The target is a DUF732 domain-containing protein from an unclassified Mycobacterium.

Target sequence: MSLAFAPSAAADSAGFLHAVVPTYNNVTPQQLLTAGYNACNAIRGGMNSTDATLQVQKEIGVSVPAAGDIVSAAVVHLGC

Starting antibody Fv, with heavy (HC) and light (LC) chains each numbered sequentially: VH: QITLKESGPTLVKPTQTLTLTCTVSGFSLTDYGVHWIRQPPGKALEWLGVIYYNGDTSYNAAFMSRLTITKDNSKNQVVLTMNNMDPVDTATYYCAREGKNYFNLAYWGQGTLVTVSS VL: DIQMTQSPSSLSASVGDRVTITCKASQDVNEFLAWYQQKPGKAPKLLIYDADTRETGVPDRFSGSGYGTDFTFTISSLQPEDIATYFCQQYSDYPLTFGQGTKLEIK

Backbone model:
Amino acid sequence: MSLAFAPSAAADSAGFLHAVVPTYNNVTPQQLLTAGYNACNAIRGGMNSTDATLQVQKEIGVSVPAAGDIVSAAVVHLGC
Amino acid sequence: QITLKESGPTLVKPTQTLTLTCTVSGFSLTDYGVHWIRQPPGKALEWLGVIYYNGDTSYNAAFMSRLTITKDNSKNQVVLTMNNMDPVDTATYYCAREGKNYFNLAYWGQGTLVTVSS
Amino acid sequence: DIQMTQSPSSLSASVGDRVTITCKASQDVNEFLAWYQQKPGKAPKLLIYDADTRETGVPDRFSGSGYGTDFTFTISSLQPEDIATYFCQQYSDYPLTFGQGTKLEIK
Repeated sequence: MSLAFAPSAAADSAGFLHAVVPTYNNVTPQQLLTAGYNACNAIRGGMNSTDATLQVQKEIGVSVPAAGDIVSAAVVHLGC
Repeated sequence: QITLKESGPTLVKPTQTLTLTCTVSGFSLTDYGVHWIRQPPGKALEWLGVIYYNGDTSYNAAFMSRLTITKDNSKNQVVLTMNNMDPVDTATYYCAREGKNYFNLAYWGQGTLVTVSS
Repeated sequence: DIQMTQSPSSLSASVGDRVTITCKASQDVNEFLAWYQQKPGKAPKLLIYDADTRETGVPDRFSGSGYGTDFTFTISSLQPEDIATYFCQQYSDYPLTFGQGTKLEIK
């Protein structure tokens, strides 16, 4: 079993956290990063941005505009 | 100073396509999403959709089949296109920017009234 | 879609009165509820977000409370410049949806 992720943007996980951590301090950096990678994996699998936003909203309990911002940061920084 | 301003035709005939441009100043479209909202005369505001700063969109399902939002980051413009206009689409159309705290629409344009009639 | 129902649809009050407007969501929206003021011919102005937090520069006579489905907006001492329509908006789920508004007049 491969433990390797598709890590092409994992090198810029710091950029992602820089963009989102100061804004979402009721959510841990680990929760933010996990939600970002889950959104990227879903988008790579064909999920549209609206559904990816709703997934993040359900996963970490932020508002829907906040979830959209997190997905946008994930697309920009995490390689999706 | 952050500003948004809607421009485009104020009168459109039924079945025609509406194109509105939101010109922004004081911020970059690479940093903030922009929403379109409309308000029919005397009625509640209706959210149409958003273009995120990465260029992706989310649309209200009620308008999805005839609505497109695009942008040009270098021109500071966000463009709303709505096909097959009908008199019930008569409304004031607003563009609005998300606030930095990402929960609401903190900056609004002045709005532009679009009348759809023969 | 989450329906937002305001009450009352209009009201008239005197300067200095306490004014209360309610907003009910058809589904749980947690704290993701905002209140706006809209004057005739103008764009909406954000007053309250996250149910109870005042936007910067908003006078402290404006307040909000609630969680889940039932929300209240209060003006503690009505001023002449508060003539407007007030409405709530949820941002827990897409589409973003707005209440129909409460038209506030001064006697």

All structures and outcomes here are computed predictions, and none has been measured.

The first trial puts tryptophan in place of LC Tyr94, and it underperforms in silico. The tyrosine rests against target Val64, whereas the variant cannot be placed reliably on the target. The double ring may be a poor fit, and the starting antibody remains our working design.

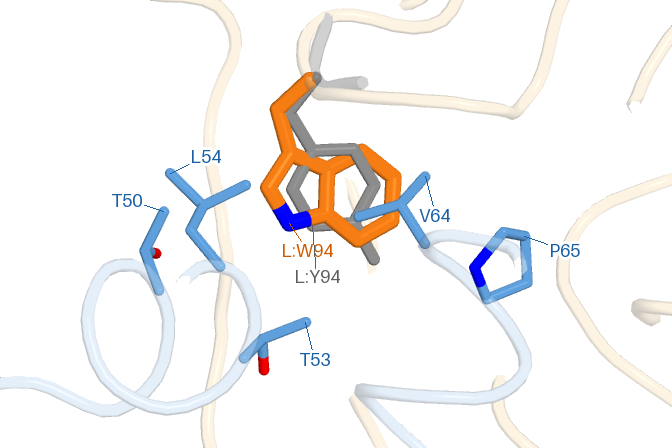
Tryptophan (orange) in place of LC Tyr94 (gray), overlaid on the earlier pose, with target Thr53, Val64 and Pro65 in blue. These views use one predicted model apiece and draw its polar contacts as dashes; the text counts only contacts that most of the models share.

Next come isoleucine in place of HC Tyr53 and glycine in place of HC Asn101, a pair that ranks far worse. Tyr53 lies against target Ser72, Ala73 and Val76 and hydrogen-bonds to the Ala73 backbone, while Asn101 has no stable partner. No dependable complex emerges, and we cannot separate the two effects.

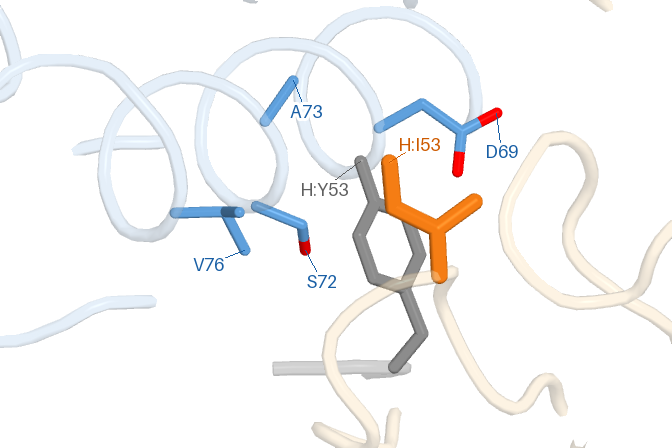
Isoleucine in place of HC Tyr53, with target Ser72, Ala73 and Val76.

With asparagine in place of HC Asp56 and aspartate in place of LC Ser92, the design comes out far behind in the prediction. Asp56 hydrogen-bonds to target Ser49, and the Ser92 backbone to target Gln57. Shifting a negative charge between these sites may be costly, but the new arrangement is too uncertain to interpret.

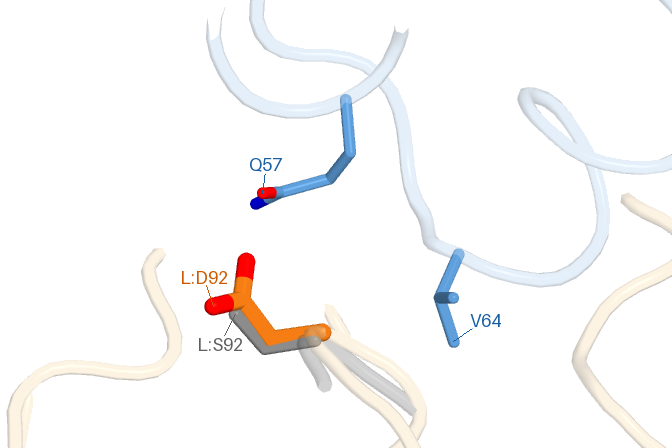
Aspartate in place of LC Ser92, overlaid on the earlier pose, with target Gln57 and Val64.

Trial four combines isoleucine in place of HC Tyr53 with asparagine in place of HC Tyr102, and it ranks better. Isoleucine still covers target Ser72, Ala73 and Val76, without the hydrogen bond. HC residue 102 leaves target Tyr24 and only grazes Thr23. Elsewhere, HC Tyr52 reaches target Ser72, LC Ser92 gains a backbone hydrogen bond with target Val64, and HC Ser58 lets go of target Thr50. Both replacements enter the working design.

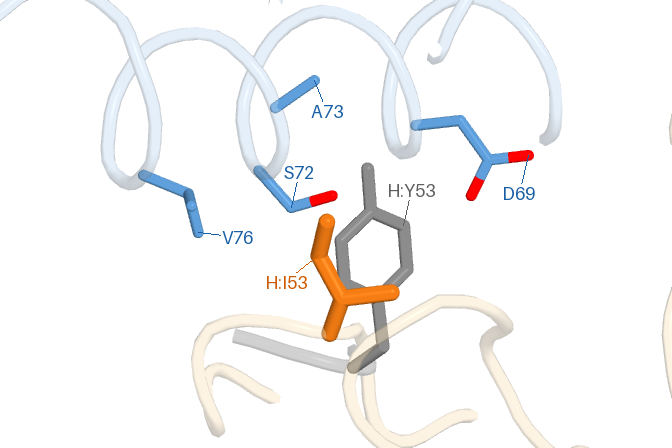
Isoleucine in place of HC Tyr53, with target Asp69, Ser72, Ala73 and Val76.

Putting tyrosine back in place of HC Ile53 underperforms in silico. The hydrogen bonds to target Ala73 and Thr50 return, but the new contacts of HC Tyr52 and LC Ser92 disappear. This isolates a benefit of isoleucine, which stays. Its smaller side chain plausibly lets the neighboring loops settle more favorably.

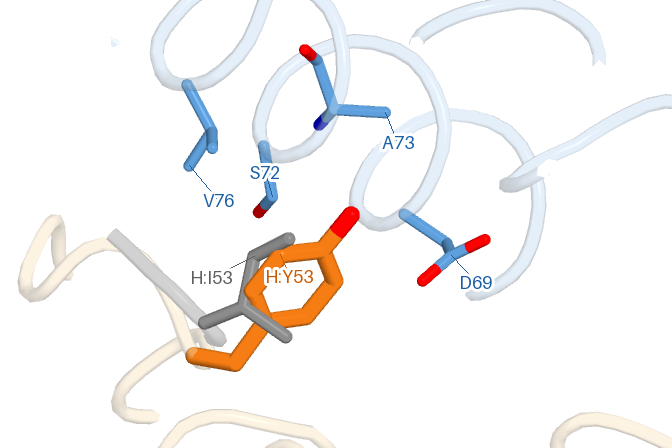
Tyrosine in place of HC Ile53, with target Ser72, Ala73 and Val76.

Threonine in place of HC Ile53, together with tyrosine in place of LC Ser92, ranks far worse. The antibody sits differently: Thr53 has no lasting contact, and Tyr92 meets target Pro29 and Gln30 instead of Gln57 and Val64. Either the polarity of threonine or the bulk of tyrosine could be responsible.

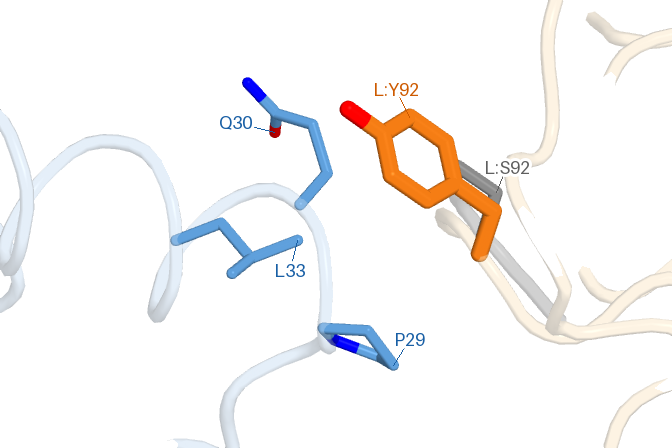
Tyrosine in place of LC Ser92, with the earlier binder overlaid on the new pose beside target Pro29, Gln30 and Leu33.

Now methionine goes in place of LC Tyr94, and the variant comes out far behind in the prediction. Tyrosine here leans on target Val64 and Pro65, and with methionine no convincing placement is found. A flexible hydrophobic chain apparently cannot stand in for the flat ring.

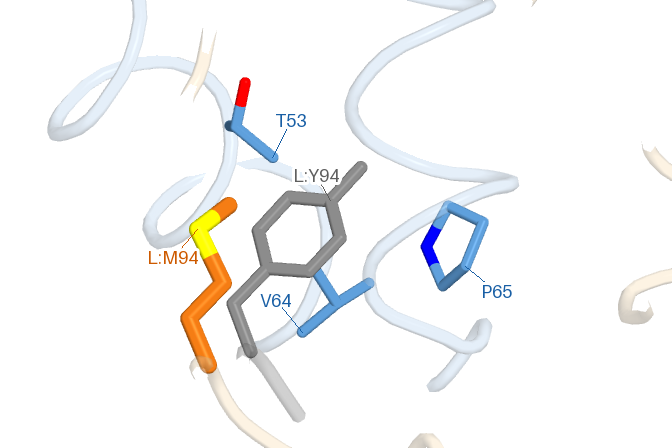
Methionine in place of LC Tyr94, with target Thr53, Val64 and Pro65.

Leucine in place of HC Ile53 ranks worse. It touches the same target residues, but HC Asn54 loses its packing against target Val75, and HC Asp56 against target Ser49. Since leucine and isoleucine are isomers, the position of the branch probably affects how the rest of the loop sits.

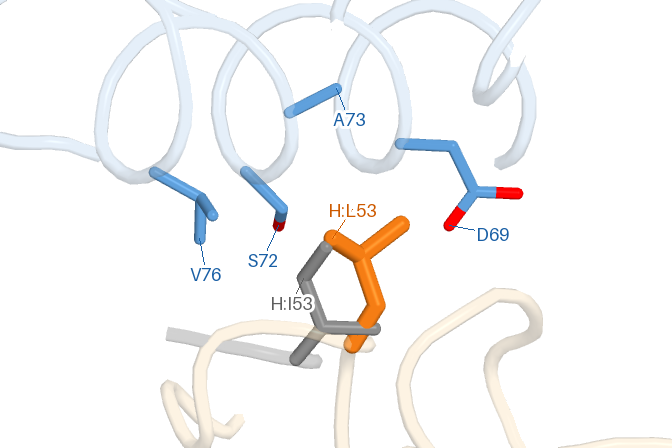
Leucine in place of HC Ile53, with target Ser72, Ala73 and Val76.

In trial nine, phenylalanine in place of HC Asp56 outperforms the working design in silico. Where aspartate meets only target Ser49, the ring also reaches Val71 and Val75, and HC Tyr52 picks up target Asp69. Covering nonpolar valines with a nonpolar ring is a likely source of the gain. We carry Phe56 forward.

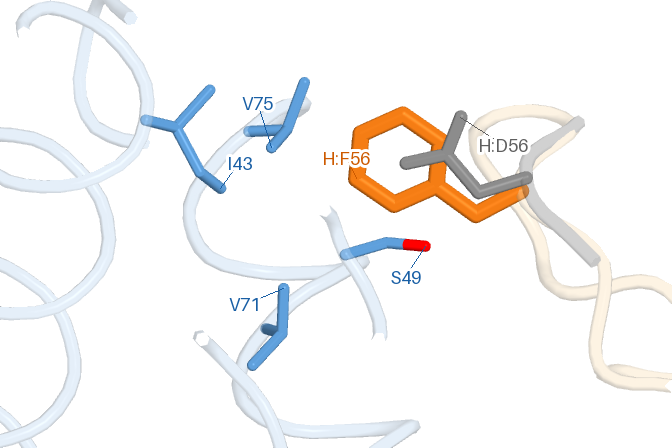
Phenylalanine in place of HC Asp56, with target Ile43, Ser49, Val71 and Val75.

With histidine in place of HC Lys100, the design comes out behind in the prediction. Both side chains merely brush target Pro22, so the contacts do not explain the difference. Lysine stays.

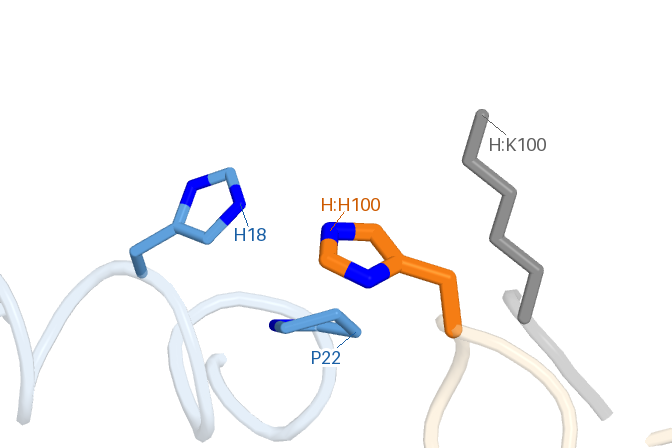
Histidine in place of HC Lys100, with target His18 and Pro22.

Serine in place of LC Phe32 and leucine in place of LC Ser92 together underperform by a wide margin in silico. The phenylalanine lies across target Val62 and Ser63, whereas serine hardly reaches Ser63. Leu92 keeps the backbone hydrogen bond to target Gln57 but lacks the one to Val64. Both losses fall on one short stretch of the target, and either could matter.

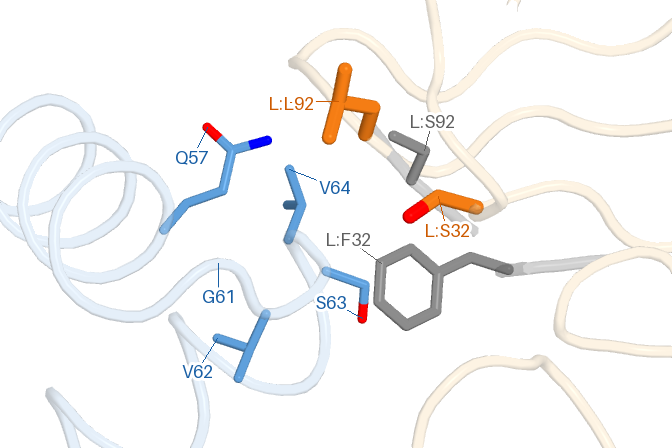
Serine in place of LC Phe32 and leucine in place of LC Ser92, with target Gln57, Val62, Ser63 and Val64.

Trial twelve has glycine in place of HC Tyr52 and aspartate in place of LC Ser92, and it ranks far worse. Glycine removes a ring that covers target Gly68, Asp69 and Ser72, while aspartate adds charge where the LC backbone meets target Gln57 and Val64. The variant has no trustworthy pose. Asp92 has now appeared in two heavy losses, though never alone.

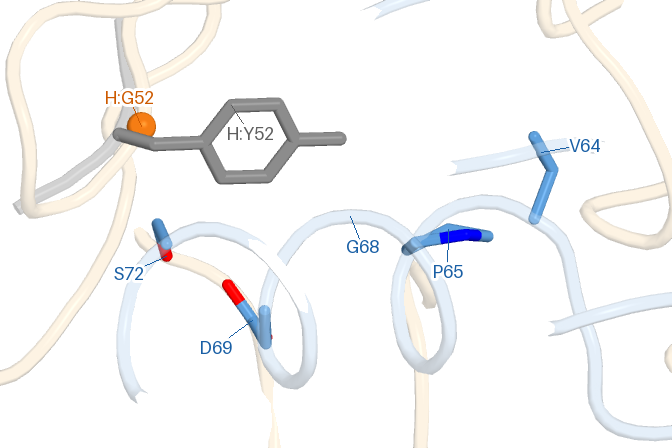
Glycine in place of HC Tyr52, overlaid on the earlier pose, with target Gly68, Asp69 and Ser72.

Valine in place of LC Tyr94 comes out far behind in the prediction. The antibody's position again becomes uncertain. Valine may simply be too short to cover target Val64 and Pro65 as tyrosine does.

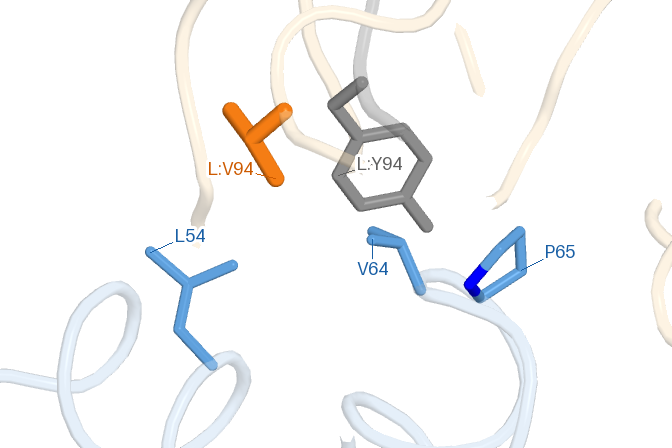
Valine in place of LC Tyr94, with target Leu54, Val64 and Pro65.

With glutamine in place of LC Ser92, the variant comes out ahead in the prediction. The hydrogen bonds to target Gln57 and Val64 come from the backbone and are unchanged, so the contacts leave this gain unexplained. Gln92 joins the working design.

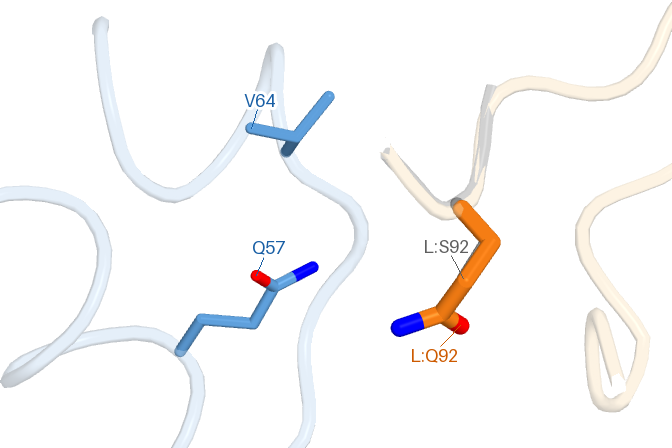
Glutamine in place of LC Ser92, with target Gln57 and Val64.

Pairing glycine in place of HC Glu98 with tryptophan in place of LC Tyr94 gives a design that ranks far worse. Glycine removes a negative charge close to target Asp69, which in principle eases repulsion, but makes no lasting contact itself. Tryptophan still meets target Val64 and Pro65, while HC Phe56 loses target Val71. Tryptophan has already fallen behind alone, and glycine may loosen its loop, so the value of removing the charge is unknown.

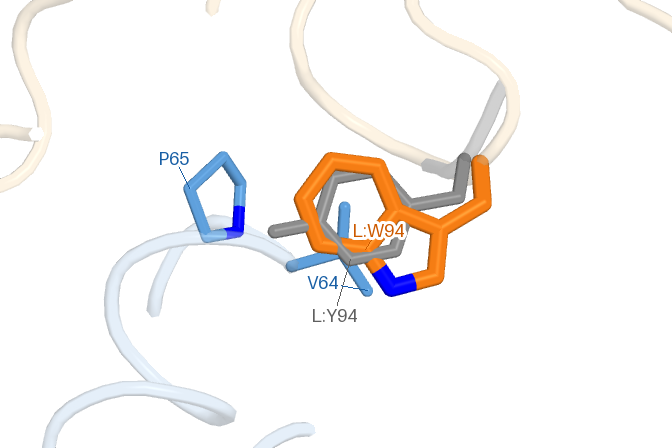
Tryptophan in place of LC Tyr94, with target Val64 and Pro65.

Serine in place of both HC Asn102 and LC Glu31 ranks about the same. Their faint contacts, with target Pro22 and Asn26 respectively, vanish, and HC Phe103 loses target Pro65. These contacts seem to count for little, unless opposing effects cancel. The working design is unchanged.

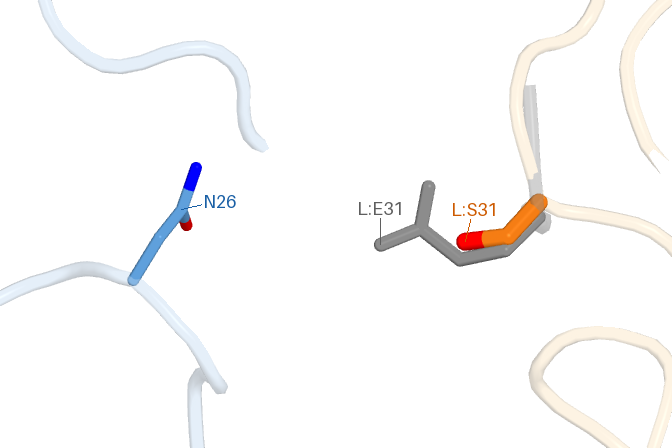
Serine in place of LC Glu31, with target Asn26.

The best design overall is therefore the one from trial fourteen, carrying HC Ile53, Phe56 and Asn102 with LC Gln92. It ranks far better than the start, and its interface is predicted with confidence.

Final sequences: VH: QITLKESGPTLVKPTQTLTLTCTVSGFSLTDYGVHWIRQPPGKALEWLGVIYINGFTSYNAAFMSRLTITKDNSKNQVVLTMNNMDPVDTATYYCAREGKNNFNLAYWGQGTLVTVSS VL: DIQMTQSPSSLSASVGDRVTITCKASQDVNEFLAWYQQKPGKAPKLLIYDADTRETGVPDRFSGSGYGTDFTFTISSLQPEDIATYFCQQYQDYPLTFGQGTKLEIK

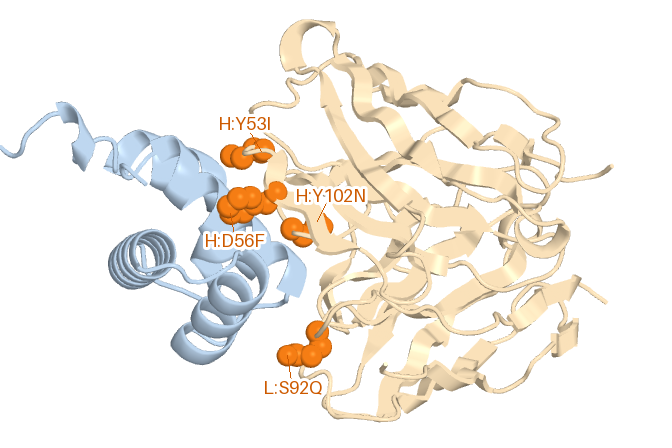
The whole final complex, with the target pale blue, the binder pale orange and the side chains that differ from the start as orange spheres.

So what does this target want? Along its helix from Gly68 to Val76, the predictions favor well-shaped nonpolar side chains. At HC position 53 that means isoleucine over tyrosine or leucine, and at HC position 56 a phenylalanine that reaches target Val71 and Val75. HC Tyr52 and Asn54 complete this patch, and HC Phe103 spans target Pro22, Thr23, Pro65, Ala66 and Asp69, although none of those three is tested alone.

Around target Val62 to Pro65, the favored design combines aromatic rings with backbone hydrogen bonds. LC Phe32, Tyr91 and Tyr94 supply the rings, and the backbones of LC Tyr91 and Gln92 pair with target Val64. At LC position 92, glutamine is preferred to serine.

The predictions argue against tryptophan, methionine or valine in place of LC Tyr94, and against histidine in place of HC Lys100. More tentatively, because the evidence comes from paired replacements, they discourage glycine at HC positions 52, 98 and 101, threonine at HC position 53, serine at LC position 32, and aspartate, tyrosine or leucine at LC position 92.